Scientist: A methionine lies among glutamates at this site on a winged helix-turn-helix transcriptional regulator from the Asgard group. The binder is a nanobody, numbered sequentially along its chain.

The target is: MSDEDLEAWRKRALEKNPQRDPLDEHRRALRAMQNPIRREIISMLKEEALSTDELAKSLNLDEKTLQYHLQFLKDIFFIKIEGNIVDLTPPGVAYARKVLE

The starting nanobody is: QWQLVESGGGLVQAGGSLRLSCTASGFTVSSKIMGWYRQTAGNEREWVAFILLAGFTNYADSVKGRFTISRDNAKNTVYLQMNSLKPEDTAVYYCAARIFRGRGSRGTGALYWGQGTPVTVSS

The two are predicted to dock like this:
Amino acid sequence: MSDEDLEAWRKRALEKNPQRDPLDEHRRALRAMQNPIRREIISMLKEEALSTDELAKSLNLDEKTLQYHLQFLKDIFFIKIEGNIVDLTPPGVAYARKVLE
Amino acid sequence: QWQLVESGGGLVQAGGSLRLSCTASGFTVSSKIMGWYRQTAGNEREWVAFILLAGFTNYADSVKGRFTISRDNAKNTVYLQMNSLKPEDTAVYYCAARIFRGRGSRGTGALYWGQGTPVTVSS
């Protein structure tokens, strides 16, 4: 995932919703990533896209609790979910790269 | 070549403690989800504990509060501290590493296993 991919994603996201507030999103991301479960989710997704079932099994969480954490990550735009497959977005990749280095 | 070597098993009285060790070679334990499973004769392997990439730990209900998984990155070793042991904890204990298949993969990675270390808890 390159810096060009992140920039392109930001441009498309702003075109779809010009009312987005980047400072508010940054604050929410800082708060969301204080939780060790959510940090672990990002760490695992850095390695590969995973199903919700695999995430639940690895974290020993029921589906309701897993969806609670995934919603925080969706709200800060770090993940995308297609069917039952969870993967990082360009912002999510940028966070994982910065934090894990 | 990957290798997982368990040690520390043995015979112990109920109420006693043991610490199992799993030393890895060929990879760093912090780069994988590391875990412990156990198996009794005639049964499938039962998950016991995981320690995840960022250090989050999980336990099976049957061992919560009695067992602790930990990791020493300097020794490339994962431990299972087993306290308040019961006869039903008698099993062969296996160290395991979750293999990730890499970006672009879909689905579950595989587990890589050690050879196991037997634990017997007598009354």
């Amino acid at each position: 995932m390159s810096d060009e991919d992140l920039e392109a994603w930001r441009k498309r996201a702003l075109e779809k919703n010009p009312q987005r507030d980047p400072l508010d999103e940054h604050r929410r991301a800082l708060r969301a990533m204080q939780n060790p479960i959510r940090r672990e989710i990002i760490s695992m997704l850095k390695e590969e896209a995973l199903s919700t079932d695999e995430l639940a099994k690895s974290l020993n969480l029921d589906e309701k609790t897993l969806q609670y954490h995934l919603q925080f990550l969706k709200d800060i735009f770090f993940i995308k979910i297609e069917g039952n497959i969870v993967d990082l977005t360009p912002p999510g990749v940028a966070y994982a790269r910065k934090v894990l280095e | 070549q990957w290798q997982l070597v368990e040690s520390g098993g043995g015979l112990v009285q109920a109420g006693g403690s043991l610490r199992l060790s799993c030393t890895a070679s060929g990879f760093t334990v912090s780069s994988k989800i590391m875990g412990w499973y156990r198996q009794t004769a005639g049964n499938e392997r039962e998950w016991v504990a995981f320690i995840l990439l960022a250090g989050f730990t999980n336990y099976a209900d049957s061992v919560k509060g009695r067992f602790t998984i930990s990791r020493d990155n300097a020794k490339n070793t994962v431990y299972l501290q087993m306290n308040s042991l019961k006869p039903e904890d008698t099993a062969v204990y296996y160290c395991a590493a979750r293999i990730f298949r890499g970006r672009g993969s879909r689905g579950t990675g595989a587990l890589y296993w050690g050879q196991g270390t037997p634990v017997t808890v007598s009354s």

How do they meet?

Colleague: Every structure and binding effect here is computed, with nothing measured. The binder's I33 and CDR2 cover that methionine, M44, while CDR3 runs along target residues L45 to A49.

Scientist: Which binds more tightly, R103→Y or the starting design?

Colleague: The starting design, by a wide predicted margin. In CDR3, R103 hydrogen-bonds to the backbone of target L45 and E47 and forms a salt bridge with target D87. The variant cannot be placed reliably, but tyrosine lacks the charge for that bridge, a likely cost.

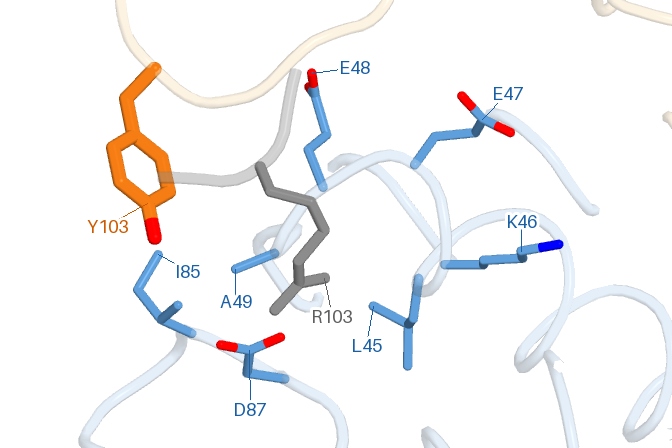
R103→Y on the earlier pose, with the old side chain gray, the new one orange, and target residues including L45, E47 and D87 blue. In every panel, a dashed line is a polar contact in that particular model; the text goes by what most predictions agree on, which may be fewer bonds.

Scientist: Would L52→F + L53→D bind better or worse?

Colleague: Far worse, in the prediction. Both CDR2 leucines rest against target M44, and the variant finds no dependable pose. Phenylalanine may crowd the patch and aspartate may repel target E40, but their effects cannot be separated.

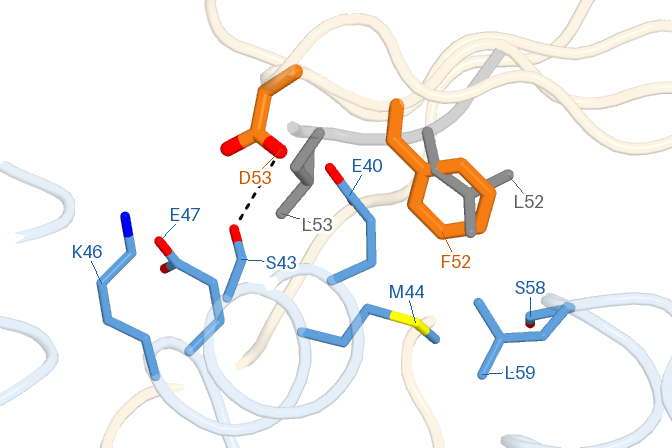
L52→F + L53→D beside target E40, S43, M44 and L59.

Scientist: Does N58→Q strengthen the hold?

Colleague: No, predicted binding weakens. The binder's N58, in CDR2, hydrogen-bonds to the backbone of target S58 and L59. The new contacts are uncertain, though glutamine's extra carbon could carry the amide past those partners.

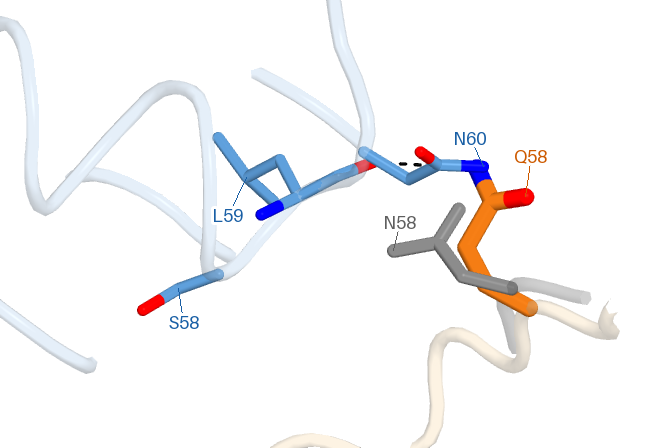
N58→Q beside target S58, L59 and N60.

Scientist: L53→V: keep or toss?

Colleague: Toss; computed binding falls sharply. L53 lies against target S43 and M44, with its backbone bonded to target E40. No trustworthy pose emerges, but valine is shorter and branches nearer the backbone, so it may fit this surface poorly.

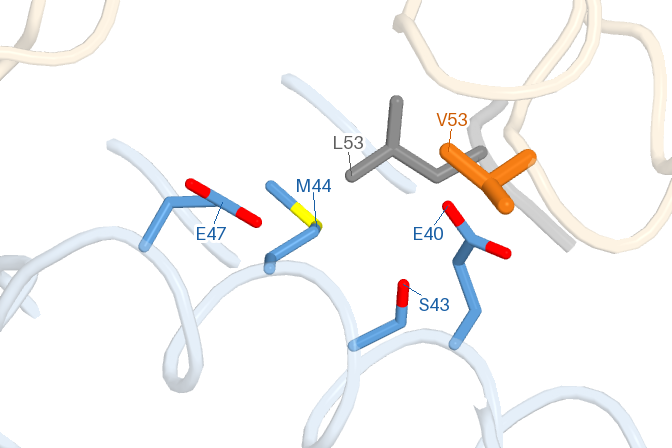
L53→V beside target E40, S43 and M44.

Scientist: Does S105→L leave affinity intact?

Colleague: No, expected affinity drops. S105 in CDR3 only grazes target E48 and A49, and the variant's placement is unresolved, so the contacts do not explain the loss.

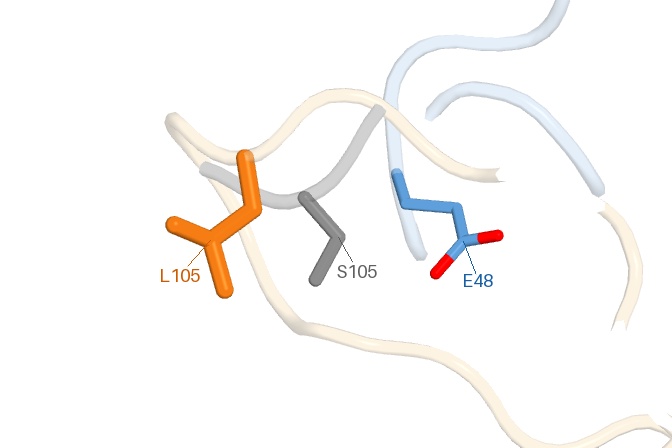
S105→L beside target E48.

Scientist: Does binding get worse or better with L52→T?

Colleague: Much worse, the prediction says. L52 nestles among target E40, M44, S58 and L59. Threonine gives no reliable pose; this spot probably suits leucine's particular size and nonpolar shape.

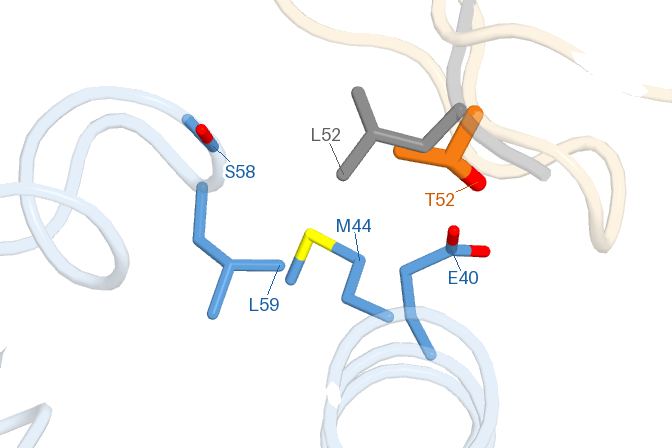
L52→T on the earlier pose, with target E40, M44, S58 and L59.

Scientist: Compare N58→F with the working design, still our starting sequence. Which binds more tightly?

Colleague: The working design is predicted to, by far. The variant's geometry is uncertain, but phenylalanine cannot supply the amide's hydrogen bonds to the target backbone. Taken with glutamine, this suggests that both length and polarity matter.

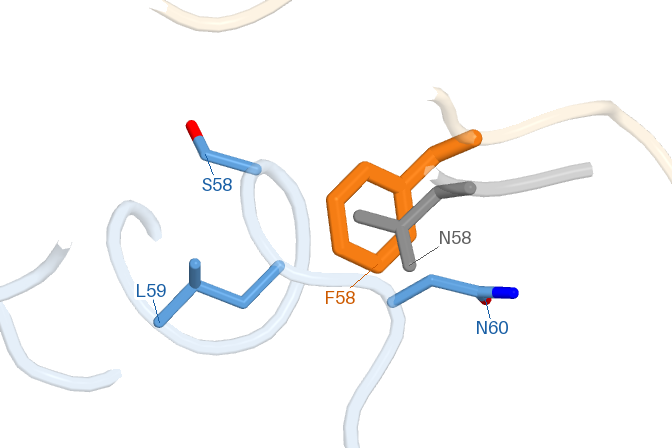
N58→F beside target S58, L59 and N60.

Scientist: Would R106→I bind better or worse?

Colleague: Far better, as modelled, so it enters the working design. Both side chains touch target I85, but isoleucine plausibly makes a snugger nonpolar partner and settles CDR3. New backbone hydrogen bonds join binder G102 to target E47 and binder S105 to target A49, and binder R98 gains a bond to target S58.

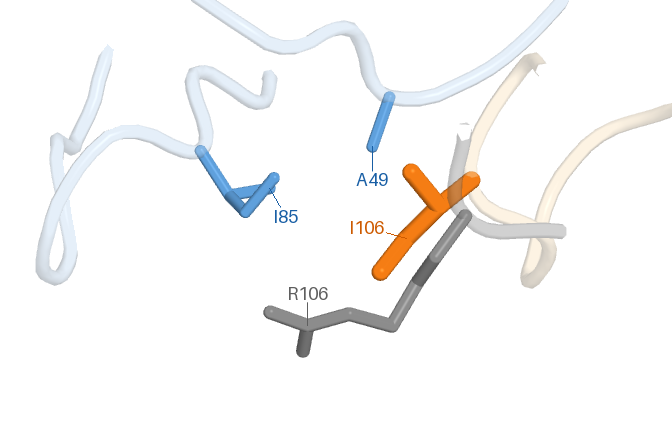
R106→I beside target A49 and I85.

Scientist: Does G107→F + G109→Q strengthen the hold?

Colleague: No, computed binding is much weaker. In CDR3, G107 makes a backbone hydrogen bond with target A49, while G109 brushes target E54. The variant has no settled pose. Side chains might distort the loop, though this pair cannot assign blame.

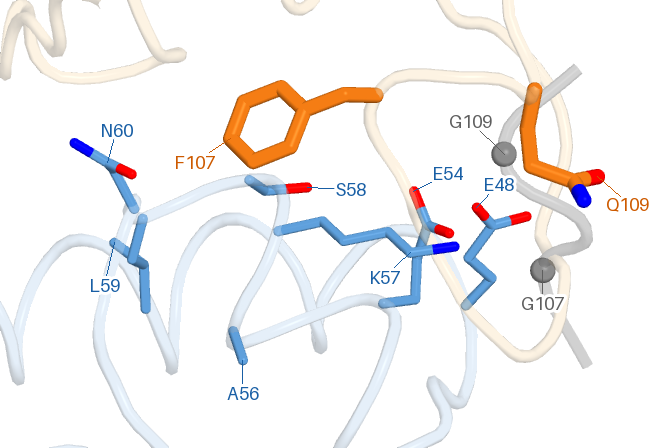
G107→F + G109→Q on the earlier pose, with target E48, E54, K57 and S58.

Scientist: F56→L: keep or toss?

Colleague: Keep; predicted binding improves, and the working design now carries L56 with I106. This CDR2 leucine retains the ring's contacts with target I37 and E40 and adds a backbone hydrogen bond to E40. Perhaps the smaller side chain lets the loop sit closer.

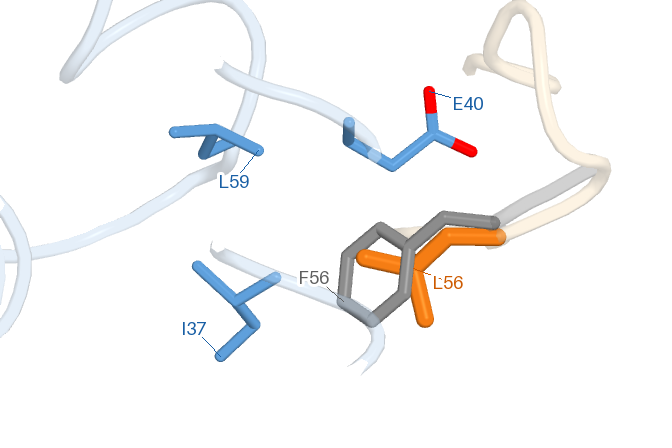
F56→L beside target I37, E40 and L59.

Scientist: Does R101→K leave affinity intact?

Colleague: Yes, modelled affinity is about the same, so R101 stays. Either CDR3 residue bonds to target E48 through its own backbone, which the replacement preserves.

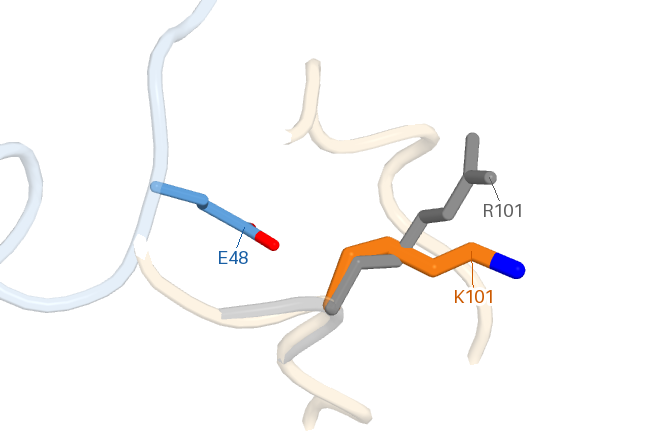
R101→K beside target E48.

Scientist: Is binding worse or better with R101→H?

Colleague: Most likely neither, by the prediction, and R101 again stays. The backbone bond to target E48 survives with a ring that is usually uncharged, suggesting that side-chain charge matters little here.

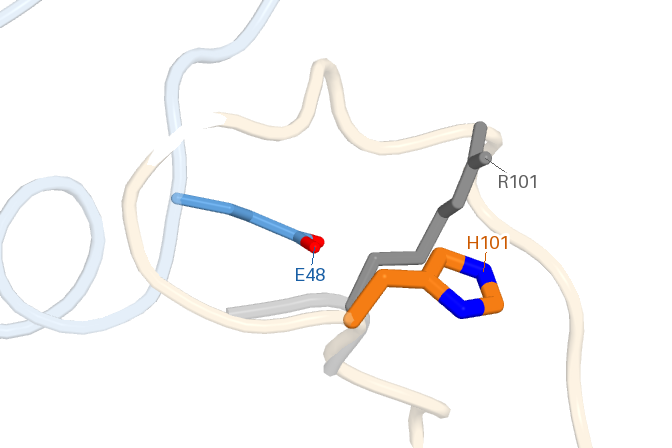
R101→H beside target E48.

Scientist: Which holds more tightly, G107→R or the working design?

Colleague: The working design, with a large computed advantage. Arginine loses glycine's backbone bond to target A49 and merely skims target E48. Binder G109 gains a bond to target E54, but binder N58, Y59 and G102 lose theirs to target S58, N60 and E47, respectively. The disturbance appears to spread across the interface.

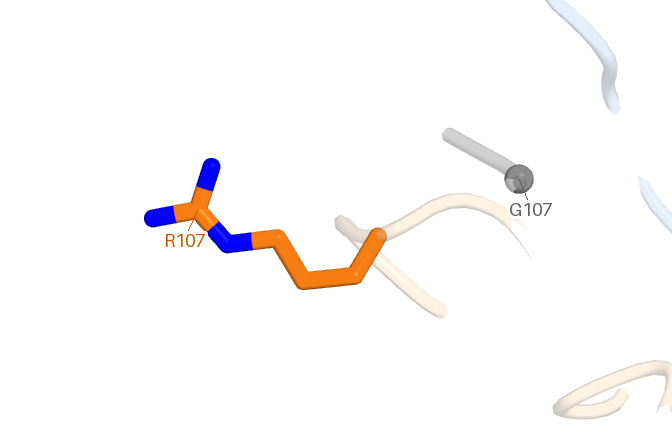
G107→R, with the old binder laid onto the new pose.

Scientist: Would T108→E bind better or worse?

Colleague: Worse, in the prediction. At this stage T108 in CDR3 has only glancing contact with target E54, as does the glutamate. Repulsion between the two acids is a possible cause.

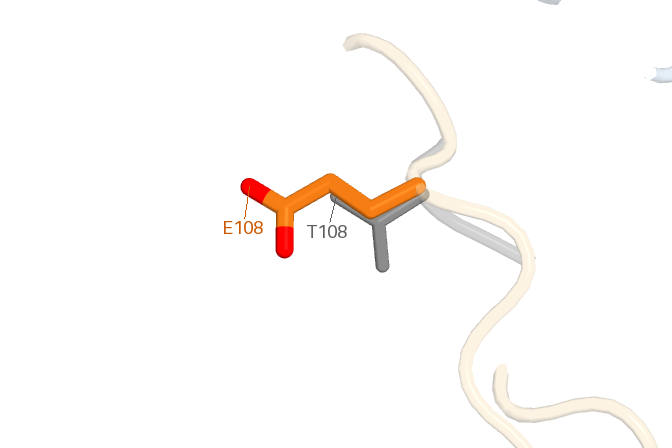
T108→E in close-up.

Scientist: Does G107→E strengthen the hold?

Colleague: No, expected binding weakens greatly. The variant cannot be positioned with confidence, so the bond to target A49 is in doubt. With both charges faring badly, the loop probably needs glycine's small size or backbone freedom.

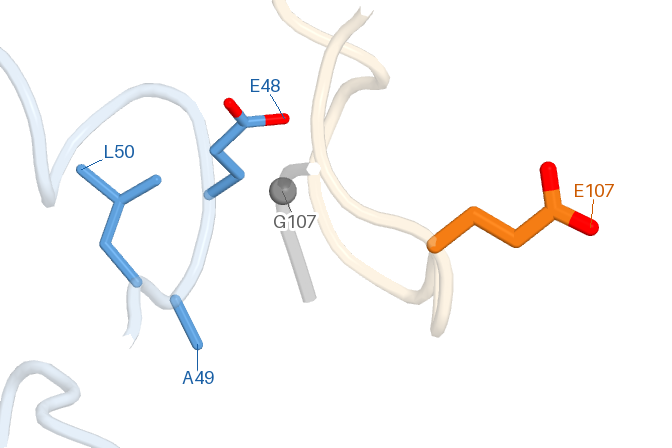
G107→E on the earlier pose, with target E48, A49 and L50.

Scientist: G55→V + L56→I: keep or toss?

Colleague: Toss; modelled binding worsens. Both CDR2 positions lose their backbone hydrogen bonds to target E40, although isoleucine adds target P36 to the contacts with I37 and E40. Branching near the backbone may strain the turn, but neither replacement is isolated.

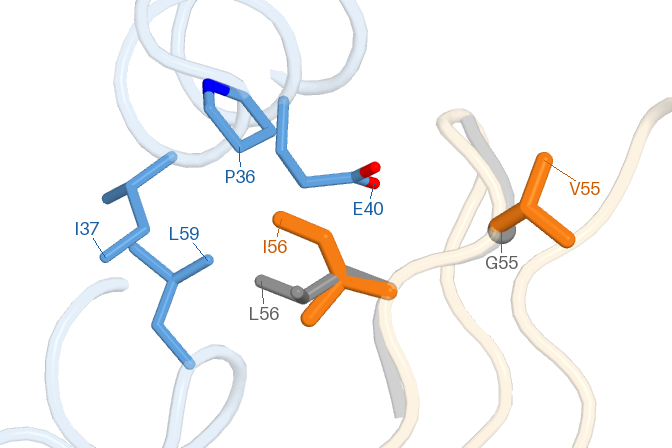
G55→V + L56→I beside target P36, I37 and E40.

Scientist: Does L53→N leave affinity intact?

Colleague: No, predicted affinity drops. Asparagine keeps the contacts with target E40, S43 and M44, while binder G102 loses its bond to target E47. Unlike valine it resembles leucine in shape, but its polar amide is presumably a poorer partner for methionine.

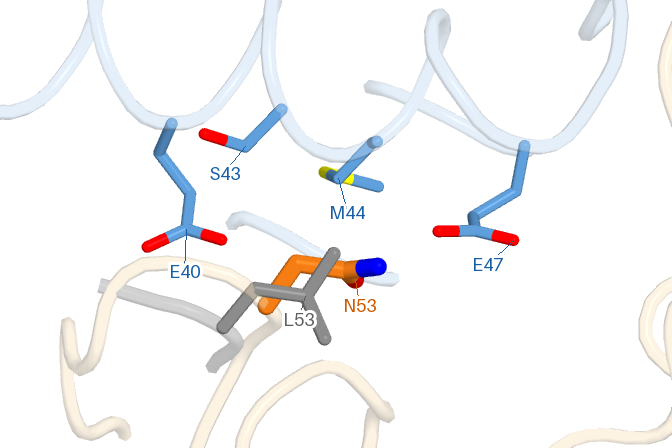
L53→N beside target E40, S43 and M44.

Scientist: Does binding get worse or better with A54→S + R98→K?

Colleague: Better, the prediction says, and both join the working design. In CDR2, serine keeps alanine's backbone bond to target E40 and adds one from its hydroxyl. In CDR3, lysine keeps the bond to target S58 and forms a salt bridge with target E54, which R98 makes in the starting design but lacks by this stage. Binder G55 and L56 lose their bonds to E40, and L56 no longer rests against it. The new polar contacts may outweigh these losses, but neither replacement earns the credit alone.

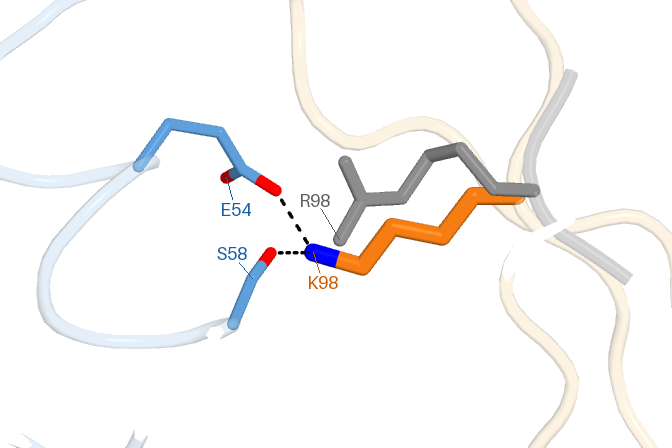
R98→K beside target E54 and S58.

Scientist: Which design is best overall?

Colleague: The one with A54→S + F56→L + R98→K + R106→I, which has a confidently modelled interface and is predicted to bind far better than the start.

Its sequence is: QWQLVESGGGLVQAGGSLRLSCTASGFTVSSKIMGWYRQTAGNEREWVAFILLSGLTNYADSVKGRFTISRDNAKNTVYLQMNSLKPEDTAVYYCAAKIFRGRGSIGTGALYWGQGTPVTVSS

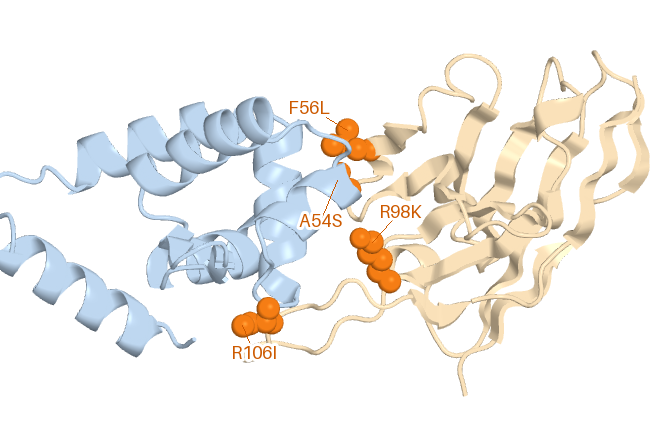
The final complex, with the target pale blue, the binder pale orange and side chains that differ from the start as orange spheres.

Scientist: What does this target want from a binder?

Colleague: The predictions favor aliphatic side chains on its nonpolar patches: binder L52 and L53 over the surface around target M44 and L59, binder L56 near target P36, and binder I106 against target I85.

Around these, they favor well-placed polar groups. Binder N58 offers a short amide to the target backbone, and binder R103 a positive charge to target D87. Binder S54 and K98, supported only as a pair, meet target E40 and E54, respectively. CDR3 also binds along target E47 to A49 through its backbone, where binder position 101 tolerates lysine or histidine but 107 favors glycine.

In the binder, they argue against shortening L52 or L53 or making either polar, enlarging N58, and replacing R103 with tyrosine. They also disfavor leucine at 105, an acid at 108, valine and isoleucine together at 55 and 56, and large side chains at 107.